The target is methylated-DNA--protein-cysteine methyltransferase from Acetobacteraceae, a member of a family that repairs DNA by transferring an alkyl group from a damaged base to one of its own cysteines.

Target sequence: MPQLSLLTPLGEITVSEEDGAIVALDWGRGRDQTETTLLRRARDQLQDYFDGTRTAFDLPLAPHGTPFQRRVWEALRAIPHGETRSYAEVARAVGCRAARAIGQANGANPIPILIPCHRVVAADGSLGGYSGGEGEATKRFLLDHERTAPAVPTLFTAALPGAQPRNRAR

The starting design was an 82-residue minibinder: SPREGRGGRERREEERREEQERIDGVRAPKYIAMLVEFLKRNDVPKEVKEAMARRFKQLAEVAEKQNKDYSEEEKEFLKLVQ

Modelled complex:
Amino acid sequence: MPQLSLLTPLGEITVSEEDGAIVALDWGRGRDQTETTLLRRARDQLQDYFDGTRTAFDLPLAPHGTPFQRRVWEALRAIPHGETRSYAEVARAVGCRAARAIGQANGANPIPILIPCHRVVAADGSLGGYSGGEGEATKRFLLDHERTAPAVPTLFTAALPGAQPRNRAR
Amino acid sequence: SPREGRGGRERREEERREEQERIDGVRAPKYIAMLVEFLKRNDVPKEVKEAMARRFKQLAEVAEKQNKDYSEEEKEFLKLVQ
């Protein structure tokens, strides 16, 4: 199975290809390095993402999982860069009544970053855990990066009723 | 291009590896600056910072292998991580 490693602010990561689609993103350097056309595209897009010049990926993904897991992961791909959804919102999007089941499928994501499981948070804004990298620290880094990336105008967050005014765009 | 066949594949693989190491060396200072800024902007709990320390160490090790000069602030940060 072809794979290619790249340096990121989160350390080295490795992307793997099968049958012309990305099937995995793993934390750490892989043993083998193969520069297929698809894996070079994935590396370039991930580098652009961390550079702040790319906010959406254009890559064929084929994550292995149950039909339910794949429905969840497809719903995650619809969450825009710099936005978040609650576990309950994702549950509604896939026709599931149990937010806990969304959390389990979210944590089983084999292609983190490209399938943006880090964009799913608890309703109170707490992170709710993260199974990749260094756990919540990795999730917090990715969310902070997406809020501060300069390449795409971020939506201006309006002050909530009863909330403390925030002085600047977020 | 018709070339003498012995070692041609090995030379191309070595050239790609060397180019990738050069690219990584160019990118590492930017990534260290991103980590430094992340830590400044965020009130990250101590246990979360400790969990991240291994990632900072890995990045610093790759950057040092590229023999790249860093700013004084970045050098001070790299010492704290190591």

The site comprised the target's L7–E12 strand and loop, a helix bearing R43, Q47, F50 and D51, and the stretch from E134 to T148. It combined nonpolar side chains such as L7, P9 and F141 with several charged ones, and the binder met it mainly through helices 1 and 2. All structures and effects on binding described here were computed, and none has been tested experimentally. Each variant was made from, and compared with, the current lead, initially the starting design.

## Variant 1: R41V

The predicted effect of R41V on binding was strongly negative. R41, on binder helix 1, had formed a salt bridge with the target's D144 and both hydrogen-bonded to and packed against T148. The variant could not be placed reliably on the target. Valine is short and uncharged, so the loss of these polar interactions was a likely cause.

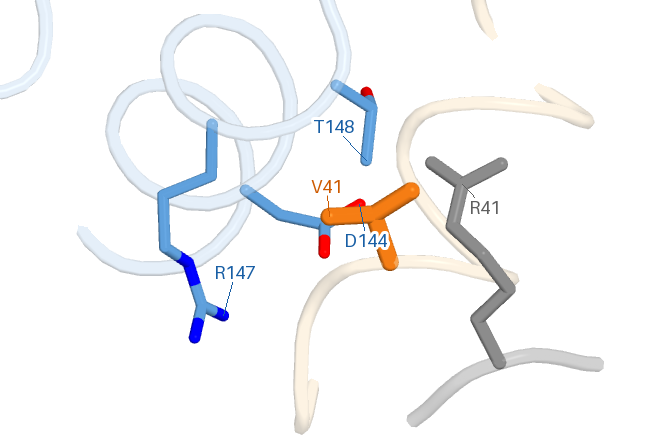
R41V near target D144, R147 and T148, with the old side chain in gray, the new one in orange and target residues in blue. These views use one predicted model apiece and draw its polar contacts as dashes; the text goes by what most predictions agree on, which may be fewer bonds.

## Variant 2: R27L+M52W

The modeled consequence of R27L+M52W was greatly weakened binding. R27 on helix 1 had rested against target Q47 and paired with D51, while M52 on helix 2 had touched target A137. No dependable binding mode emerged. Leucine removed a charge and tryptophan added considerable bulk, but their effects could not be separated.

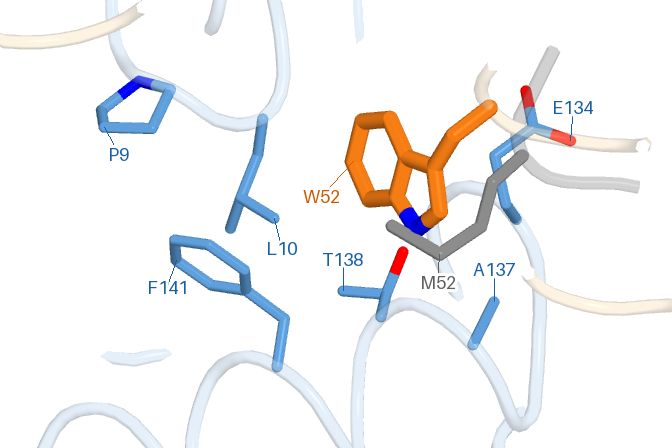
M52W with target P9, L10, E134, A137, T138 and F141.

## Variant 3: M52I

Following M52I, predicted binding was sharply reduced. The methionine had lain against target A137, whereas the isoleucine variant had no well-defined position on the target. Both residues are hydrophobic and similar in size, which suggested that the flexible, unbranched shape of methionine mattered.

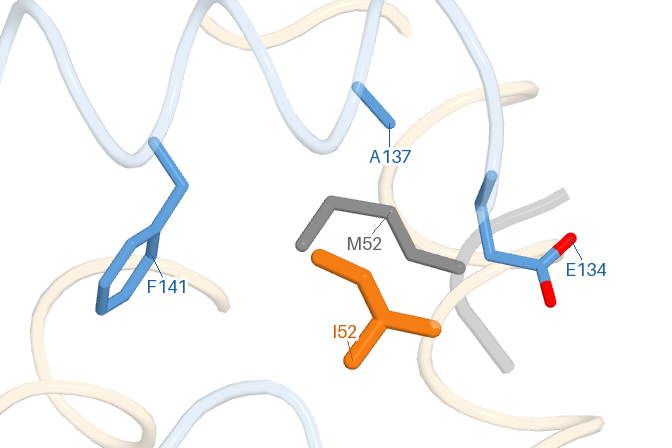
M52I beside target E134, A137 and F141.

## Variant 4: Q58R

The computed effect of Q58R was markedly negative. Q58 on helix 2 had only grazed target E12. Although arginine might in principle pair with that glutamate, the modeled complex became uncertain, and so marginal an original contact did not explain the loss.

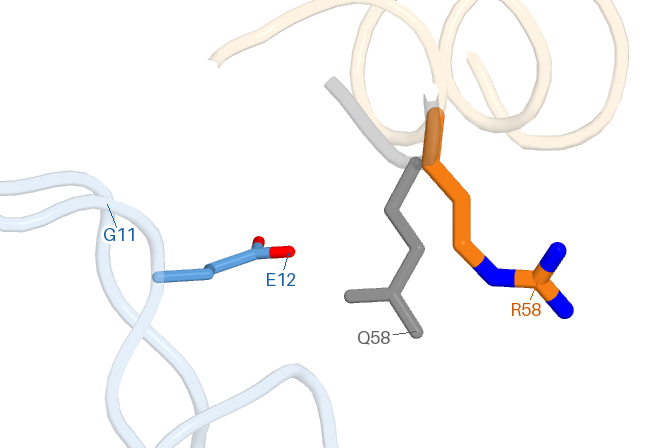
Q58R near target G11 and E12.

## Variant 5: R27K+N42Q

R27K+N42Q was predicted to weaken binding substantially. R27 had contacted target Q47 and D51, and N42, in the loop after helix 1, had hydrogen-bonded to target D144. No reliable arrangement was found for the variant. Both substitutions preserved chemical character while changing geometry, and either could have been responsible.

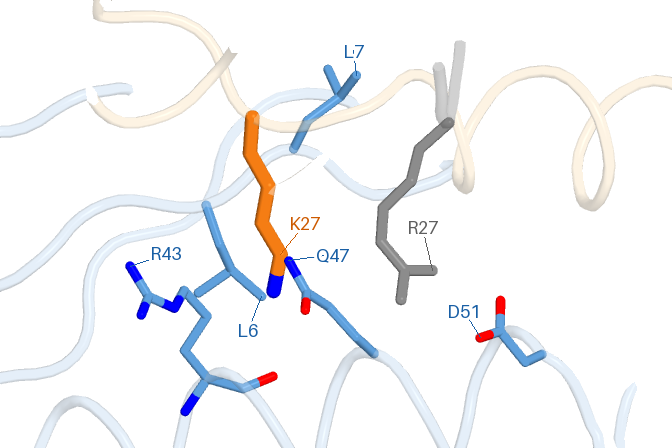
R27K with target L6, L7, R43, Q47 and D51.

## Variant 6: Y31W+R54A

Following Y31W+R54A, modeled binding was greatly reduced. Y31 on helix 1 had nestled against target L7, T8, P9 and F50, while R54 on helix 2 had no persistent partner. The variant's placement was unresolved. The larger indole may have fitted poorly against the target loop, although a contribution from R54A could not be excluded.

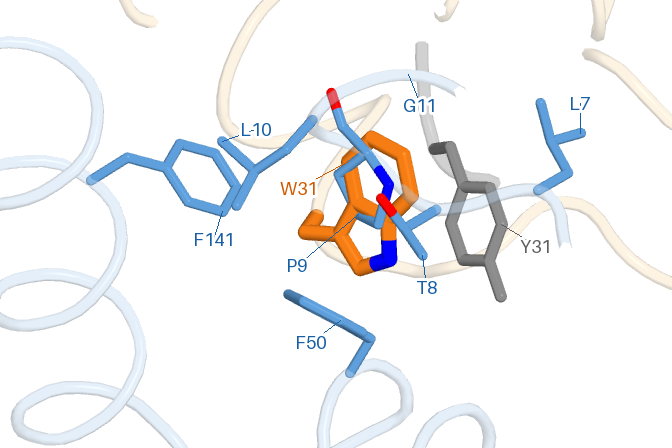
Y31W among target L7–G11, F50 and F141.

## Variant 7: Q20R

The predicted effect of Q20R was positive, and this variant became the current lead. Q20 on helix 1 had hydrogen-bonded to target R43. The arginine instead lay near target R29, a normally unfavorable pairing of like charges, so the local contacts did not account for the gain. A new contact elsewhere, between binder A51 and target E134, may have contributed.

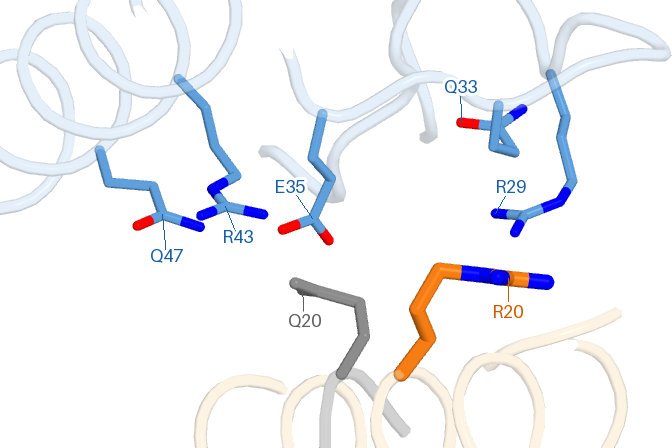
Q20R with target R29, Q33, E35, R43 and Q47.

## Variant 8: E19R+L59Q

The expected consequence of E19R+L59Q was much weaker binding. E19 on helix 1 had made no lasting contact, whereas L59 on helix 2 had packed against target L7. The variant yielded no trustworthy complex. Making a hydrophobic contact polar was a plausible cause, but the simultaneous charge reversal left the attribution open.

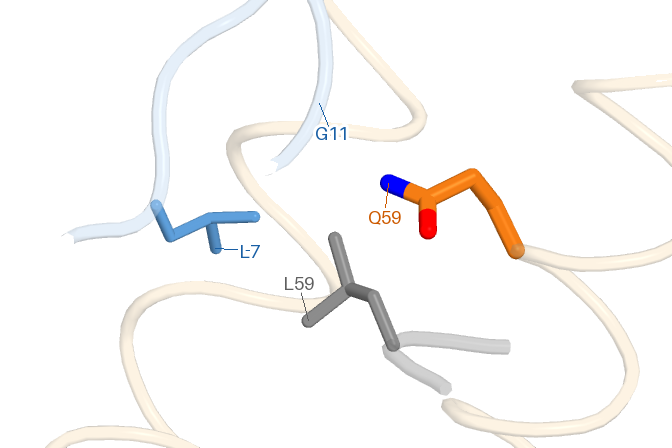
L59Q beside target L7 and G11.

## Variant 9: R55L

Following R55L, predicted binding was enhanced, and the substitution joined Q20R in the current lead. R55 on helix 2 had lain against target G133 and E134, forming a salt bridge with the latter. Leucine gave up that bridge but still touched E134 and now reached L10. Binder M34 also gained contact with target F141, while R41 and V62 regained their packing against T148 and L7, respectively. Nonpolar packing here appeared to be worth more than the ion pair.

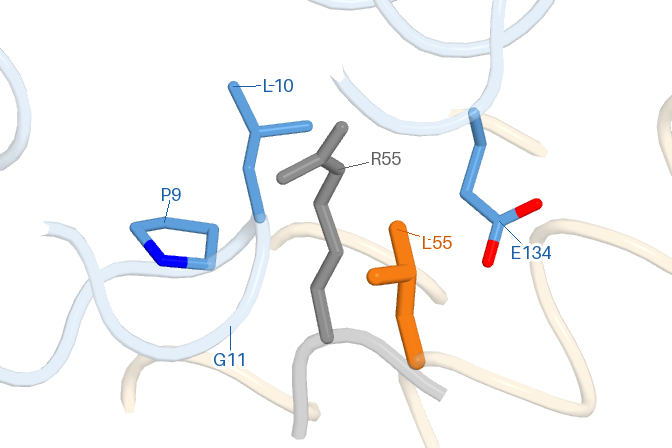
R55L with target P9, L10, G11 and E134.

## Variant 10: L59Q

The modeled effect of L59Q alone was strongly negative. Binder L59 had covered target L7 and P9. Glutamine still touched L7 and hydrogen-bonded to the backbone of T8, but lost P9. The new bond apparently could not repay the cost of placing an amide against a nonpolar patch, which could also explain the result for E19R+L59Q.

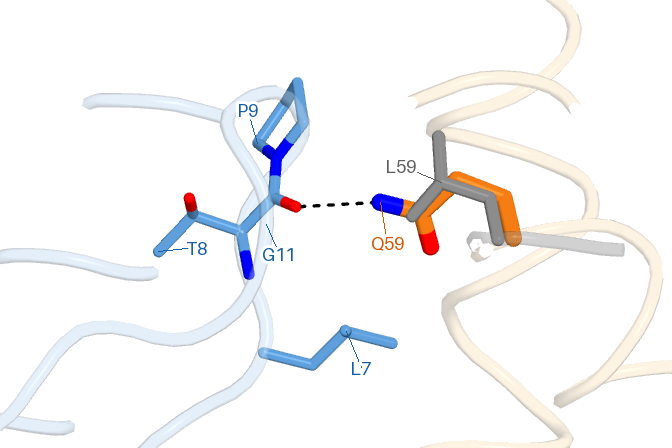
L59Q against target L7, T8, P9 and G11.

## Variant 11: F38L

The computed consequence of F38L was severely weakened binding. The ring of F38, on helix 1, had spanned target R140, F141 and D144, and without it the binder had no convincing placement. Leucine, though hydrophobic, probably lacked the broad, flat surface needed to cover this face of the target helix.

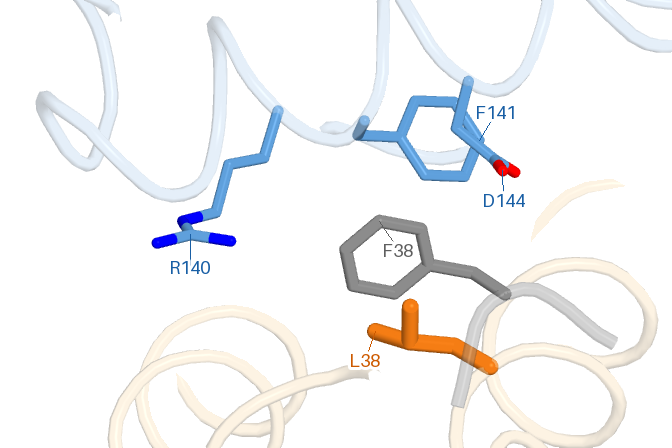
F38L facing target R140, F141 and D144.

## Variant 12: V26Y+E73L

Following V26Y+E73L, predicted binding was enhanced, and both substitutions were carried into the current lead. Neither position 26 on helix 1 nor position 73 on helix 3 made steady contact with the target, before or after. An effect on the binder's own fold was conceivable, but the contacts offered no explanation, and neither substitution could be credited individually.

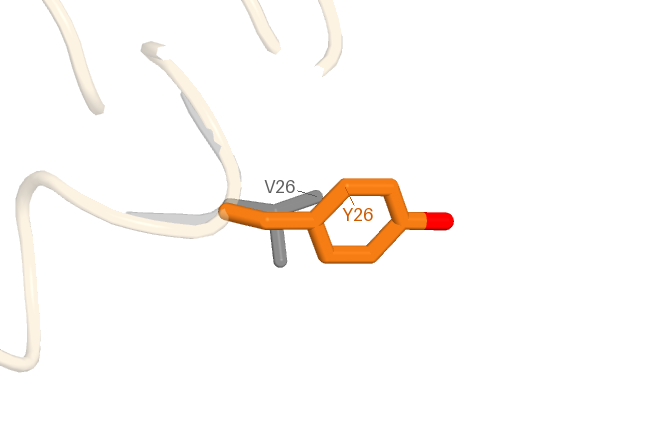
V26Y on the binder, with no target residue close enough to be drawn.

## Variant 13: R27Y+K30R

The predicted effect of R27Y+K30R was neutral, so the current lead was retained. R27 and K30 on helix 1 had both formed salt bridges with target D51, and both bridges disappeared. Y27 kept the contact with Q47 and also met R166, while R30 only brushed T157 and L160 near the target's C terminus. The D51 bridges therefore seemed replaceable, perhaps because the tyrosine's packing compensated.

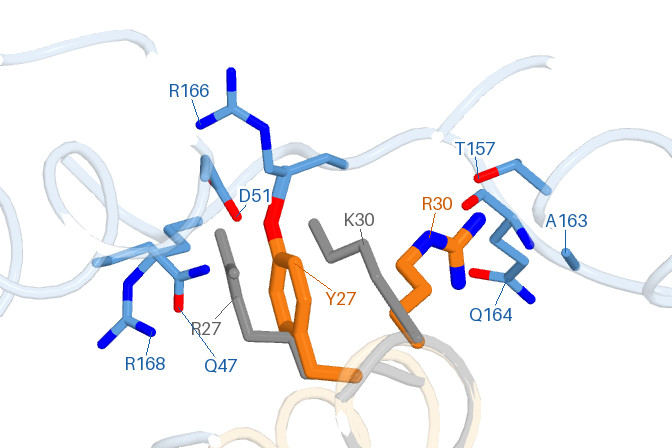
R27Y+K30R with target Q47, D51, T157, A163, Q164, R166 and R168.

## Variant 14: M52F

M52F was predicted to weaken binding greatly. Unlike methionine, which had touched target A137, phenylalanine found no stable partner. The binder shifted, and its L35 lost contact with target P9. Together with the isoleucine and tryptophan variants, this suggested a space poorly suited to branched or rigid side chains.

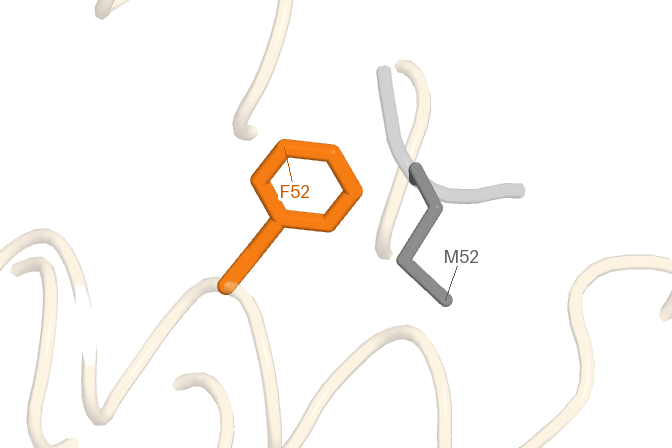
M52F on the binder, with no target residue within drawing range.

## Variant 15: Y31E

Following Y31E, modeled binding was drastically reduced. Binder Y31 had packed against target L7, T8 and P9 and hydrogen-bonded to the L7 backbone. The glutamate variant could not be positioned with any certainty, probably because it removed the ring and brought a charge to a largely nonpolar surface.

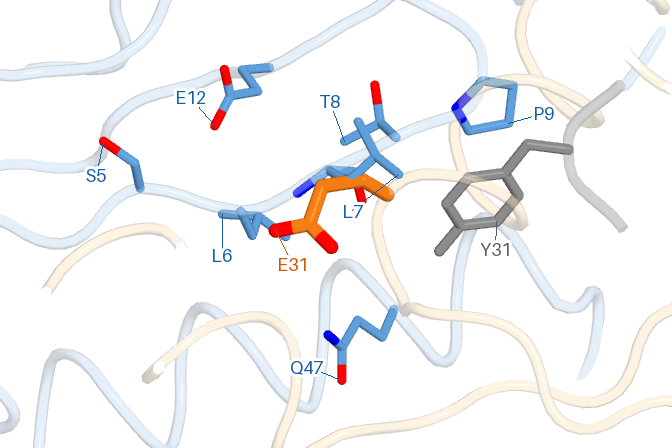
Y31E with target S5–P9, E12 and Q47.

## Requirements of the site

The best design overall carried Q20R+V26Y+R55L+E73L. Its predicted binding was far better than that of the starting design, and its interface was modeled with confidence.

Final sequence: SPREGRGGRERREEERREERERIDGYRAPKYIAMLVEFLKRNDVPKEVKEAMARLFKQLAEVAEKQNKDYSELEKEFLKLVQ

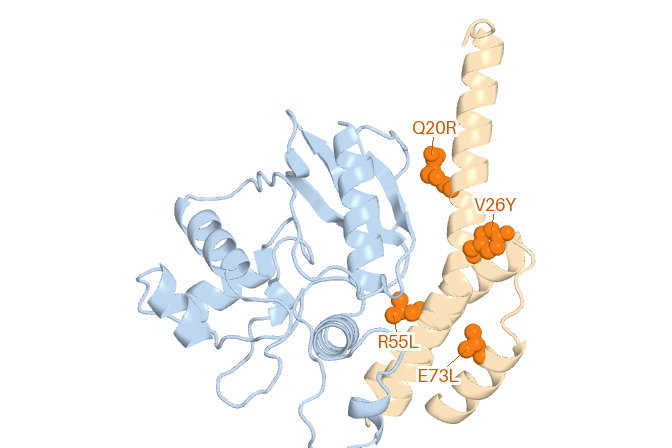
The final complex, with the target in pale blue, the binder in pale orange and side chains differing from the start as orange spheres.

In this complex, binder R20 remained near target R29 but also packed against Q33 and formed a salt bridge with E35, a possible reason for its benefit. Target E134, no longer paired with position 55, formed a salt bridge with binder R54.

The predictions favored hydrophobic coverage of target L7, P9, L10 and F141, supplied by binder Y31, M34, L35, F38, L55, L59 and V62. Among the residues tested, they preferred tyrosine at 31, phenylalanine at 38, leucine at 55 and 59, and a flexible methionine at 52 against target A137. At the periphery they favored arginine at 41, opposite target D144 and T148, and at 20, whereas the salt bridges to target D51 appeared negotiable. They argued against polar or charged replacements at 31 and 59, branched or aromatic residues at 52, arginine at 58, and shrinking the side chain at 38 or 41.